The target is the biotin carboxyl carrier protein of Escherichia coli acetyl-CoA carboxylase, which ferries biotin between the enzyme's active sites. The binding site spans strands and loops, with a nonpolar patch and several glutamates.

Target sequence: MAVTEILSPLPGVFYRKPAPDSAPFLENGDTVQESTVIGLIEIMKQFNEIHAETTGTNIQFKVENGEEVEPGQVLATIEII

Starting minibinder, 69 residues: DNDDRFFTPRQRRVVDHFIAWAIRQYRRSRRRGESLENWLAIVDIYLAKYTPEQRAAIFRMAERRAARQ

All structures and binding effects here come from computation alone, not measurement. The binder meets the site with helices 1 and 2, and each variant is built on and compared with the current lead, initially the starting design. Residues belong to the binder unless marked as the target's.

## Variant 1: V14S+H17R

When V14S+H17R is assessed, it is predicted to bind about as strongly as the current lead, which stays. In helix 1, serine gives up most of valine's packing on target P71 and G72. Arginine keeps histidine's hydrogen bond to the target L7 backbone and adds others to the backbone of target H51 and A52. Loss and gain may cancel.

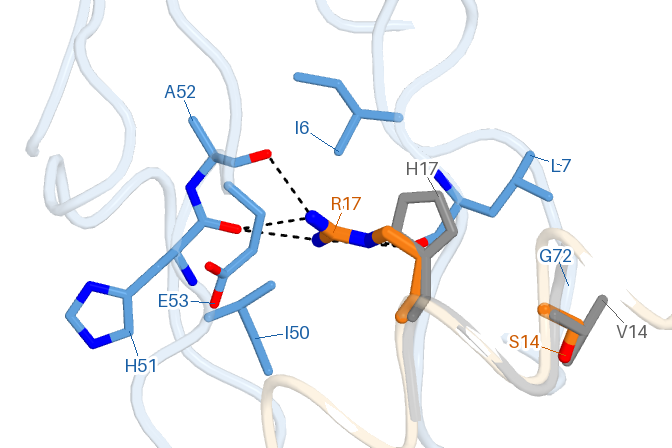
V14S+H17R, with old side chains gray, new ones orange and target residues, including L7, H51, A52 and G72, blue. In every panel, a dashed line is a polar contact in that particular model; only those that persist from model to model count as bonds in the text.

## Variant 2: R31A

When R31A is modeled, the complex is essentially unaffected, and the swap is set aside. Neither side chain makes lasting contact with the target from this helix 1 position, which probably explains the indifference.

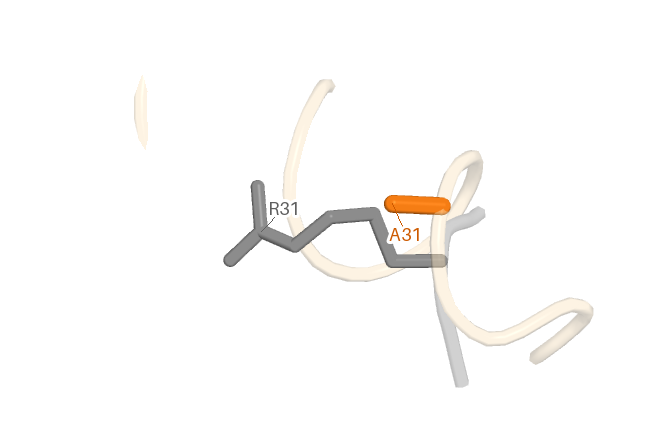
R31A, with no target residue near enough to be drawn.

## Variant 3: R24L+I45L

Let's talk about R24L+I45L. It is predicted to hurt binding badly. In the current lead, R24 on helix 1 lies against target H51 and forms a salt bridge with target E53, while I45 on helix 2 meets target M44. The variant cannot be placed reliably on the target. Losing the charge is a plausible cause, but either swap could contribute.

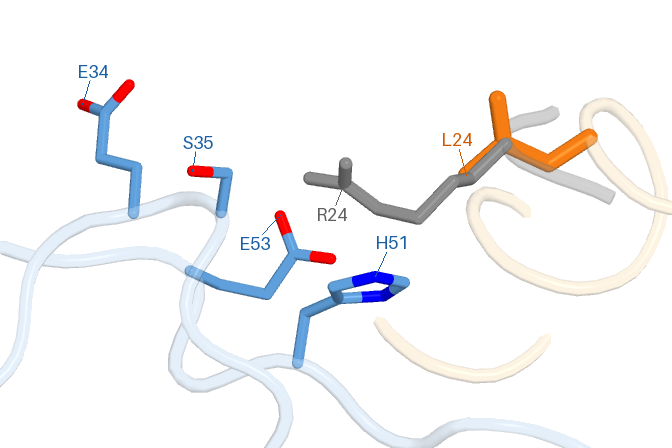
R24L beside target E34, S35, H51 and E53.

## Variant 4: V14M

Our calculations indicate that V14M disfavors complex formation. Valine fits against the target loop at P71 and G72, whereas the methionine variant has no dependable docked structure. The longer, more flexible side chain may suit this spot poorly.

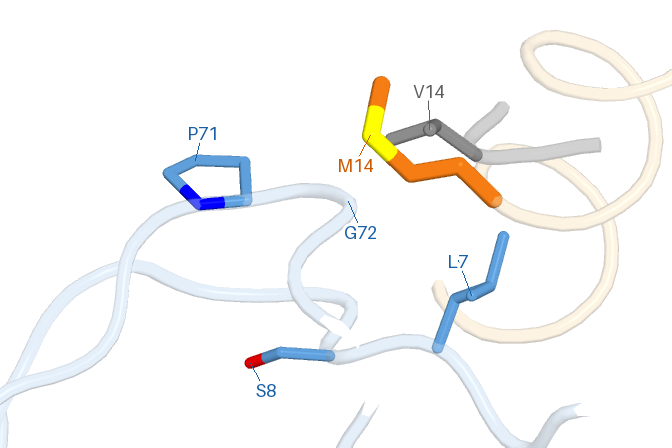
V14M with target L7, S8, P71 and G72.

## Variant 5: R24S

In this binder, R24S sharply reduces predicted binding and leaves the bound arrangement uncertain. This single swap shows that position 24 matters by itself. Serine is uncharged and probably too short to replace arginine against target H51 and E53.

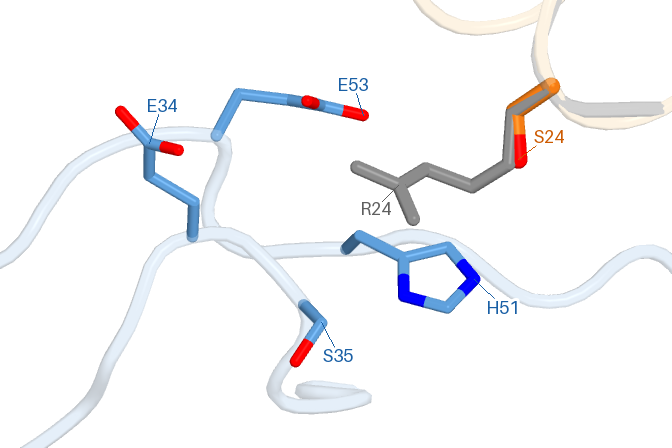
R24S, laid onto the earlier design's pose, with target E34, S35, H51 and E53.

## Variant 6: R24Y

Computed for R24Y: much weaker binding, with no trustworthy placement on the target. Tyrosine offers bulk and a hydroxyl group, but no positive charge for target E53. Size alone seems unable to do arginine's job.

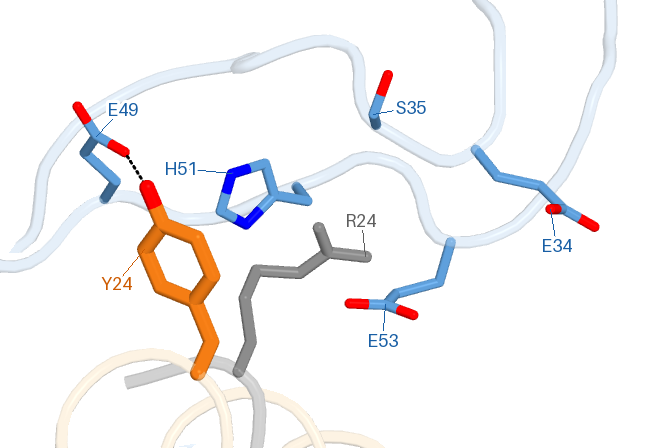
R24Y near target E34, E49, H51 and E53.

## Variant 7: R13Y+R28Y

Assessed for binding, R13Y+R28Y is expected to hold the target less strongly than the current lead, still the starting design. Both positions lie in helix 1, where R13 pairs with target E5 and rests on target L7, while R28 has no persistent partner. Losing the R13 salt bridge may be responsible, but the swaps come together and the variant's docking is uncertain.

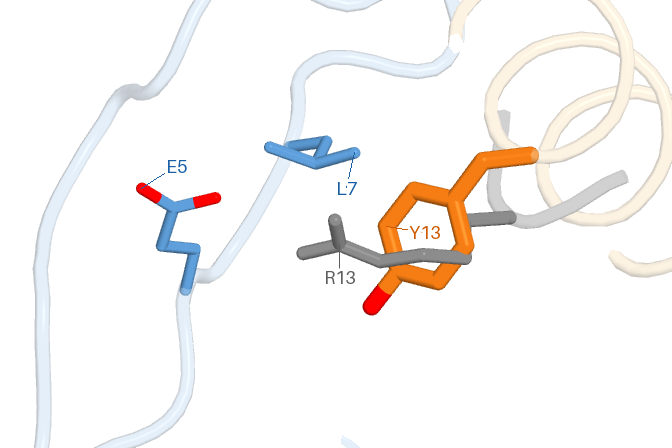
R13Y with target E5 and L7.

## Variant 8: H17A

When H17A is modeled, the complex is greatly stabilized, and this variant becomes the current lead. Histidine touches target L7 and P9 and hydrogen-bonds to the target L7 backbone; alanine keeps only the contact with target P9.

The contacts alone do not explain the gain. Alanine favors helices, and it may also let helix 1 settle onto the target without the cost of burying a polar ring.

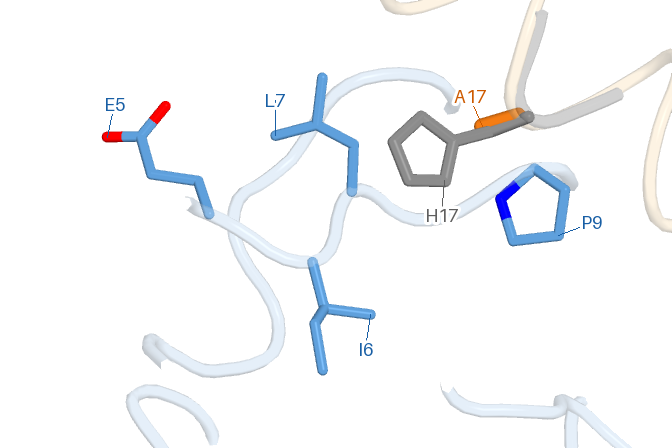
H17A with target E5, I6, L7 and P9.

## Variant 9: A41G+Y46F

Consider A41G+Y46F, both in helix 2. The pair helps predicted binding and joins H17A in the current lead. Glycine loses most of alanine's contact with target M44, and phenylalanine, like tyrosine, only grazes target P9 and P71. Nearby, I42 gains packing on target L10, and I45 on target I43. Trimming the side chains may seat the helix better, though neither swap can be credited alone.

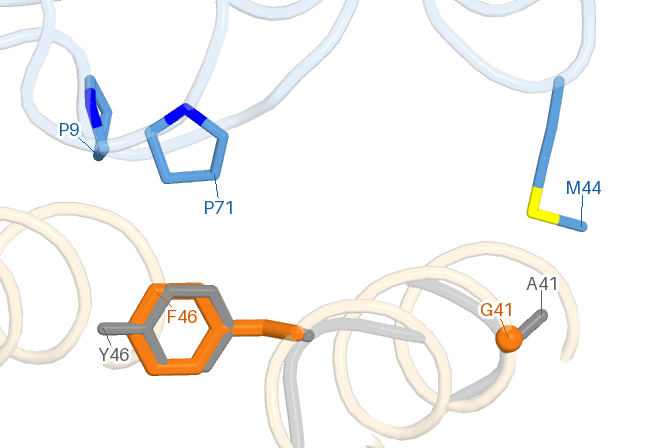
A41G+Y46F with target P9, M44 and P71.

## Variant 10: R13L+R24Y

Our calculations indicate that R13L+R24Y strongly disfavors complex formation. L13 still lies against target L7, and Y24 against target H51, with a new hydrogen bond to target E49. The salt bridges from these positions to target E5 and E53 are gone, however, and neutral contacts appear to be poor compensation.

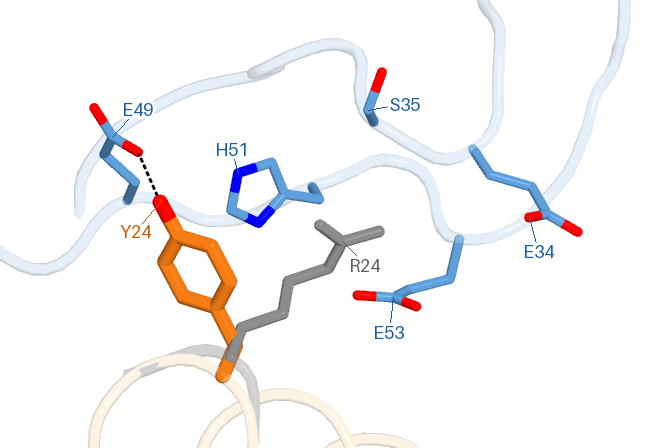
R24Y among target E34, S35, E49, H51 and E53.

## Variant 11: R24H

In this binder, R24H greatly reduces computed binding. Histidine hydrogen-bonds to target E53, but loses the salt bridge and the packing on target H51. Being shorter and mostly uncharged at neutral pH, it probably cannot supply either of arginine's contributions.

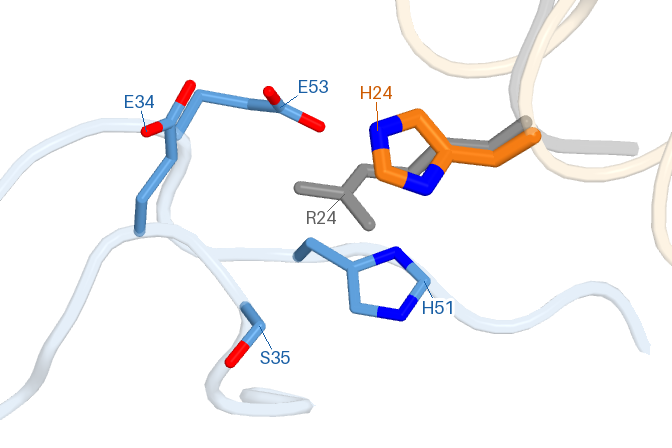
R24H with target E34, S35, H51 and E53.

## Variant 12: Q25S+F46V

Computed for Q25S+F46V: tighter binding, so both swaps pass into the current lead. Position 25 in helix 1 only brushes target N48, before and after. V46 lightly touches target P9, L10 and P11, where phenylalanine skimmed target P9 and P71.

Elsewhere, F18 and I42 lose their packing on target L10, and R65 its salt bridge with target E53. These changes do not account for the improvement, and either swap could be its source.

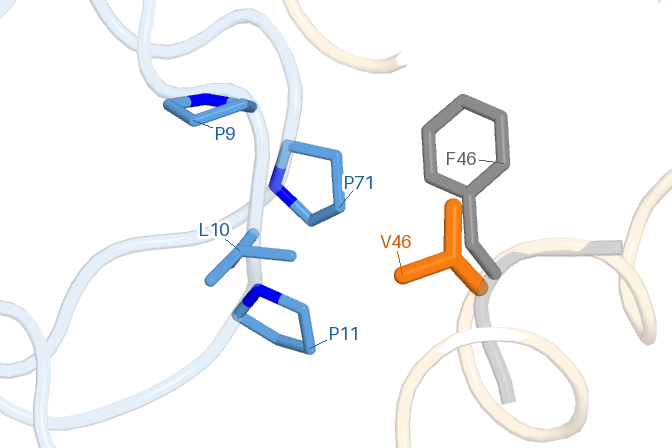
F46V with target P9, L10, P11 and P71.

## Variant 13: R31A

Assessed in this new background, R31A is predicted to bind about as strongly as the current lead and is not kept. Position 31 still has no stable target contact. R65 regains its salt bridge with target E53 without evident benefit, suggesting that salt bridges differ in worth.

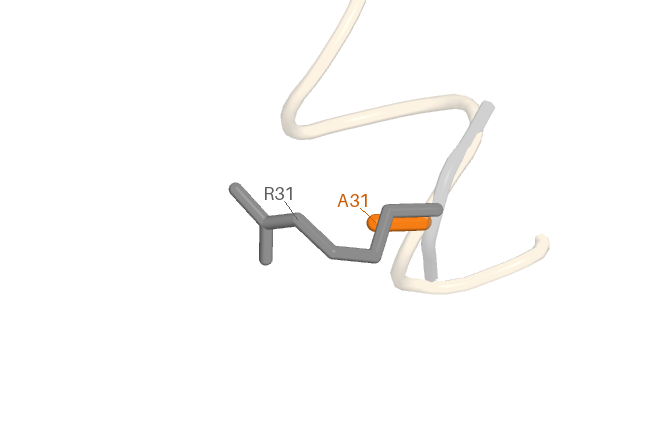
R31A, with no target residue close enough to show.

## Variant 14: A17V

When A17V is modeled, the complex is about as stable as before, so alanine stays. Valine touches target L7 as well as P9, and F18 recovers its packing on target L10. Position 17 seems to accept either small nonpolar side chain, with little reward for extra contact.

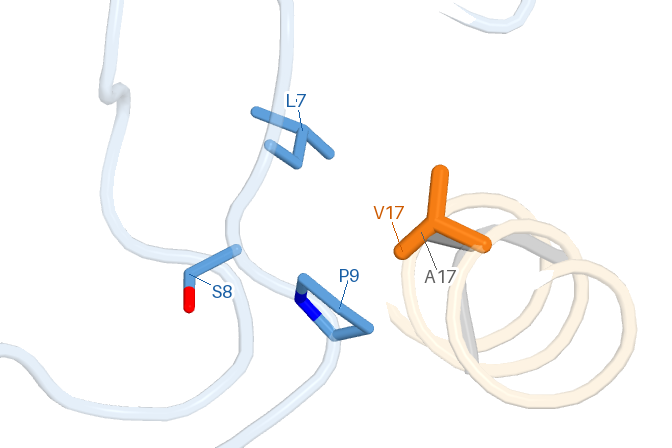
A17V with target L7, S8 and P9.

## Variant 15: A20N+I58F

Let's turn to A20N+I58F. It hurts predicted binding. In helix 1, N20 keeps alanine's contact with target E53 and adds a hydrogen bond, while position 58 in helix 3 remains without a steady target contact.

Other contacts shift: V14 trades target P71 for target L7, F18 gains target L10, and W21 leaves target P9 while hydrogen-bonding to target N48. R24 loses a hydrogen bond to the target E34 backbone. Asparagine may nudge helix 1 out of place, or phenylalanine may disturb the binder's own packing.

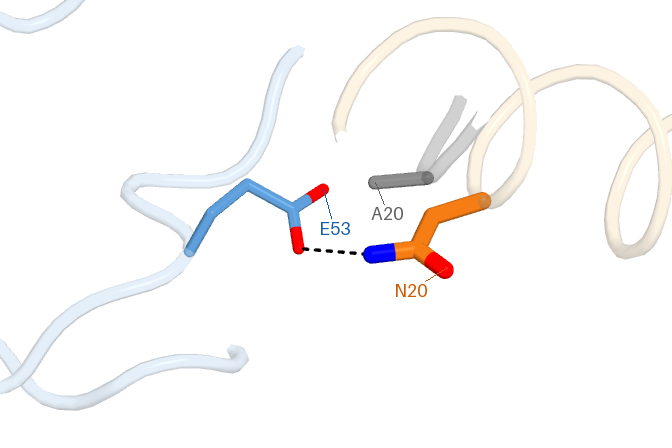
A20N beside target E53.

## Variant 16: R24M+I42V

Our calculations indicate that R24M+I42V heavily disfavors complex formation. Methionine preserves packing on target H51, but neither the salt bridge with target E53 nor the hydrogen bond to the target E34 backbone. A20 also loses contact with target E53. In helix 2, V42 retains target I43 and adds target L10. Given the earlier single swaps, losing arginine is the likelier cause.

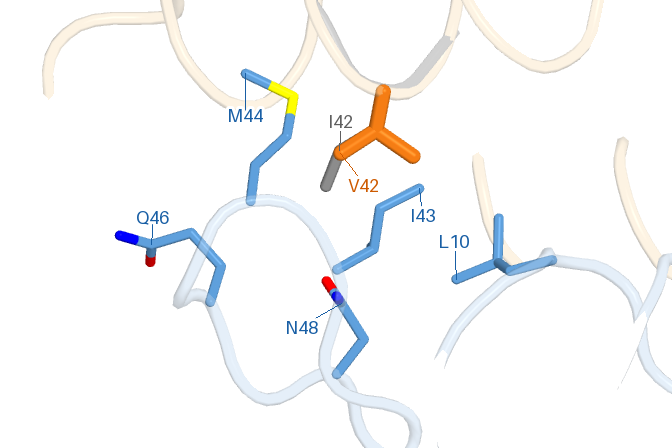
I42V with target L10, I43, M44, Q46 and N48.

## Variant 17: R10Q

In this binder, R10Q does not appreciably alter predicted binding, and the current lead stays. In helix 1, R10 forms a salt bridge with target E5, rests on target L7 and hydrogen-bonds to the target G72 backbone. Glutamine only skims the latter two. The contacts leave this tolerance unexplained, although R13 may be partner enough for target E5.

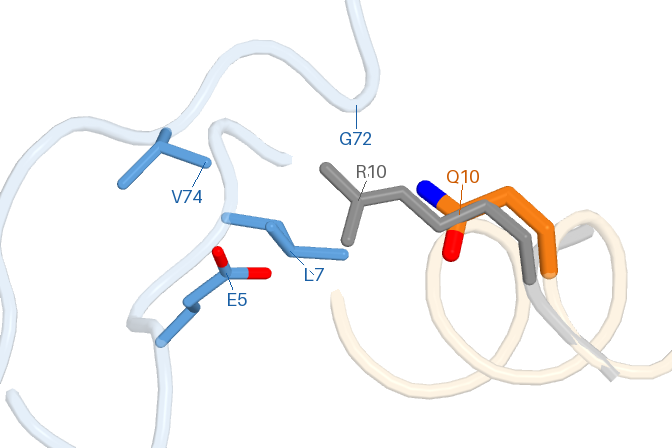
R10Q with target E5, L7, G72 and V74.

## What the target wants

The best design overall is variant 12, which carries H17A+Q25S+A41G+Y46V and is predicted to bind far better than the start, with a confidently modeled interface.

Its sequence: DNDDRFFTPRQRRVVDAFIAWAIRSYRRSRRRGESLENWLGIVDIVLAKYTPEQRAAIFRMAERRAARQ

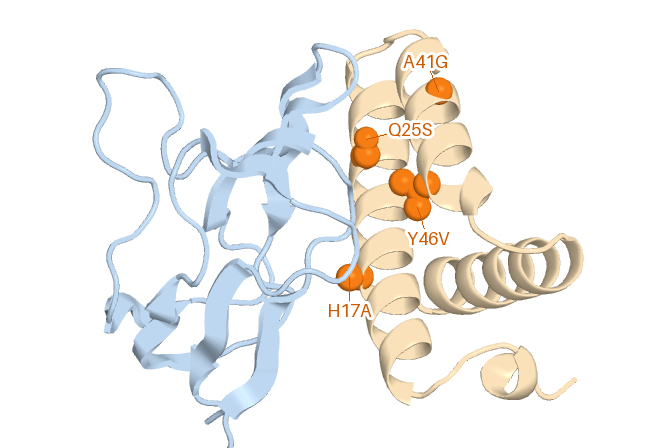
The whole final complex, with the target pale blue, the binder pale orange and side chains that differ from the start as orange spheres.

Most clearly, the predictions favor arginine at position 24, whose length and charged tip engage target H51, E53 and the E34 backbone together. Every replacement tried, alone or in a pair, fares far worse. They also lean toward keeping R13 opposite target E5, though it is changed only in pairs. R28 pairs with target E49 in the final model, while R10 and R31 appear replaceable.

Across the nonpolar patch, the predictions favor alanine or valine at position 17, against target P9, and valine over methionine at 14, against target P71 and G72. W21 covers target P9, L10 and N48, while I42 and I45 together cover target I43 and M44, though none of the three is tested alone. Smaller residues at 20, 25, 41 and 46 accompany the better designs, on the evidence of paired swaps only.

The predictions argue against removing the charge at 24, placing histidine at 17 or methionine at 14, and assuming that an added hydrogen bond or contact must improve a design.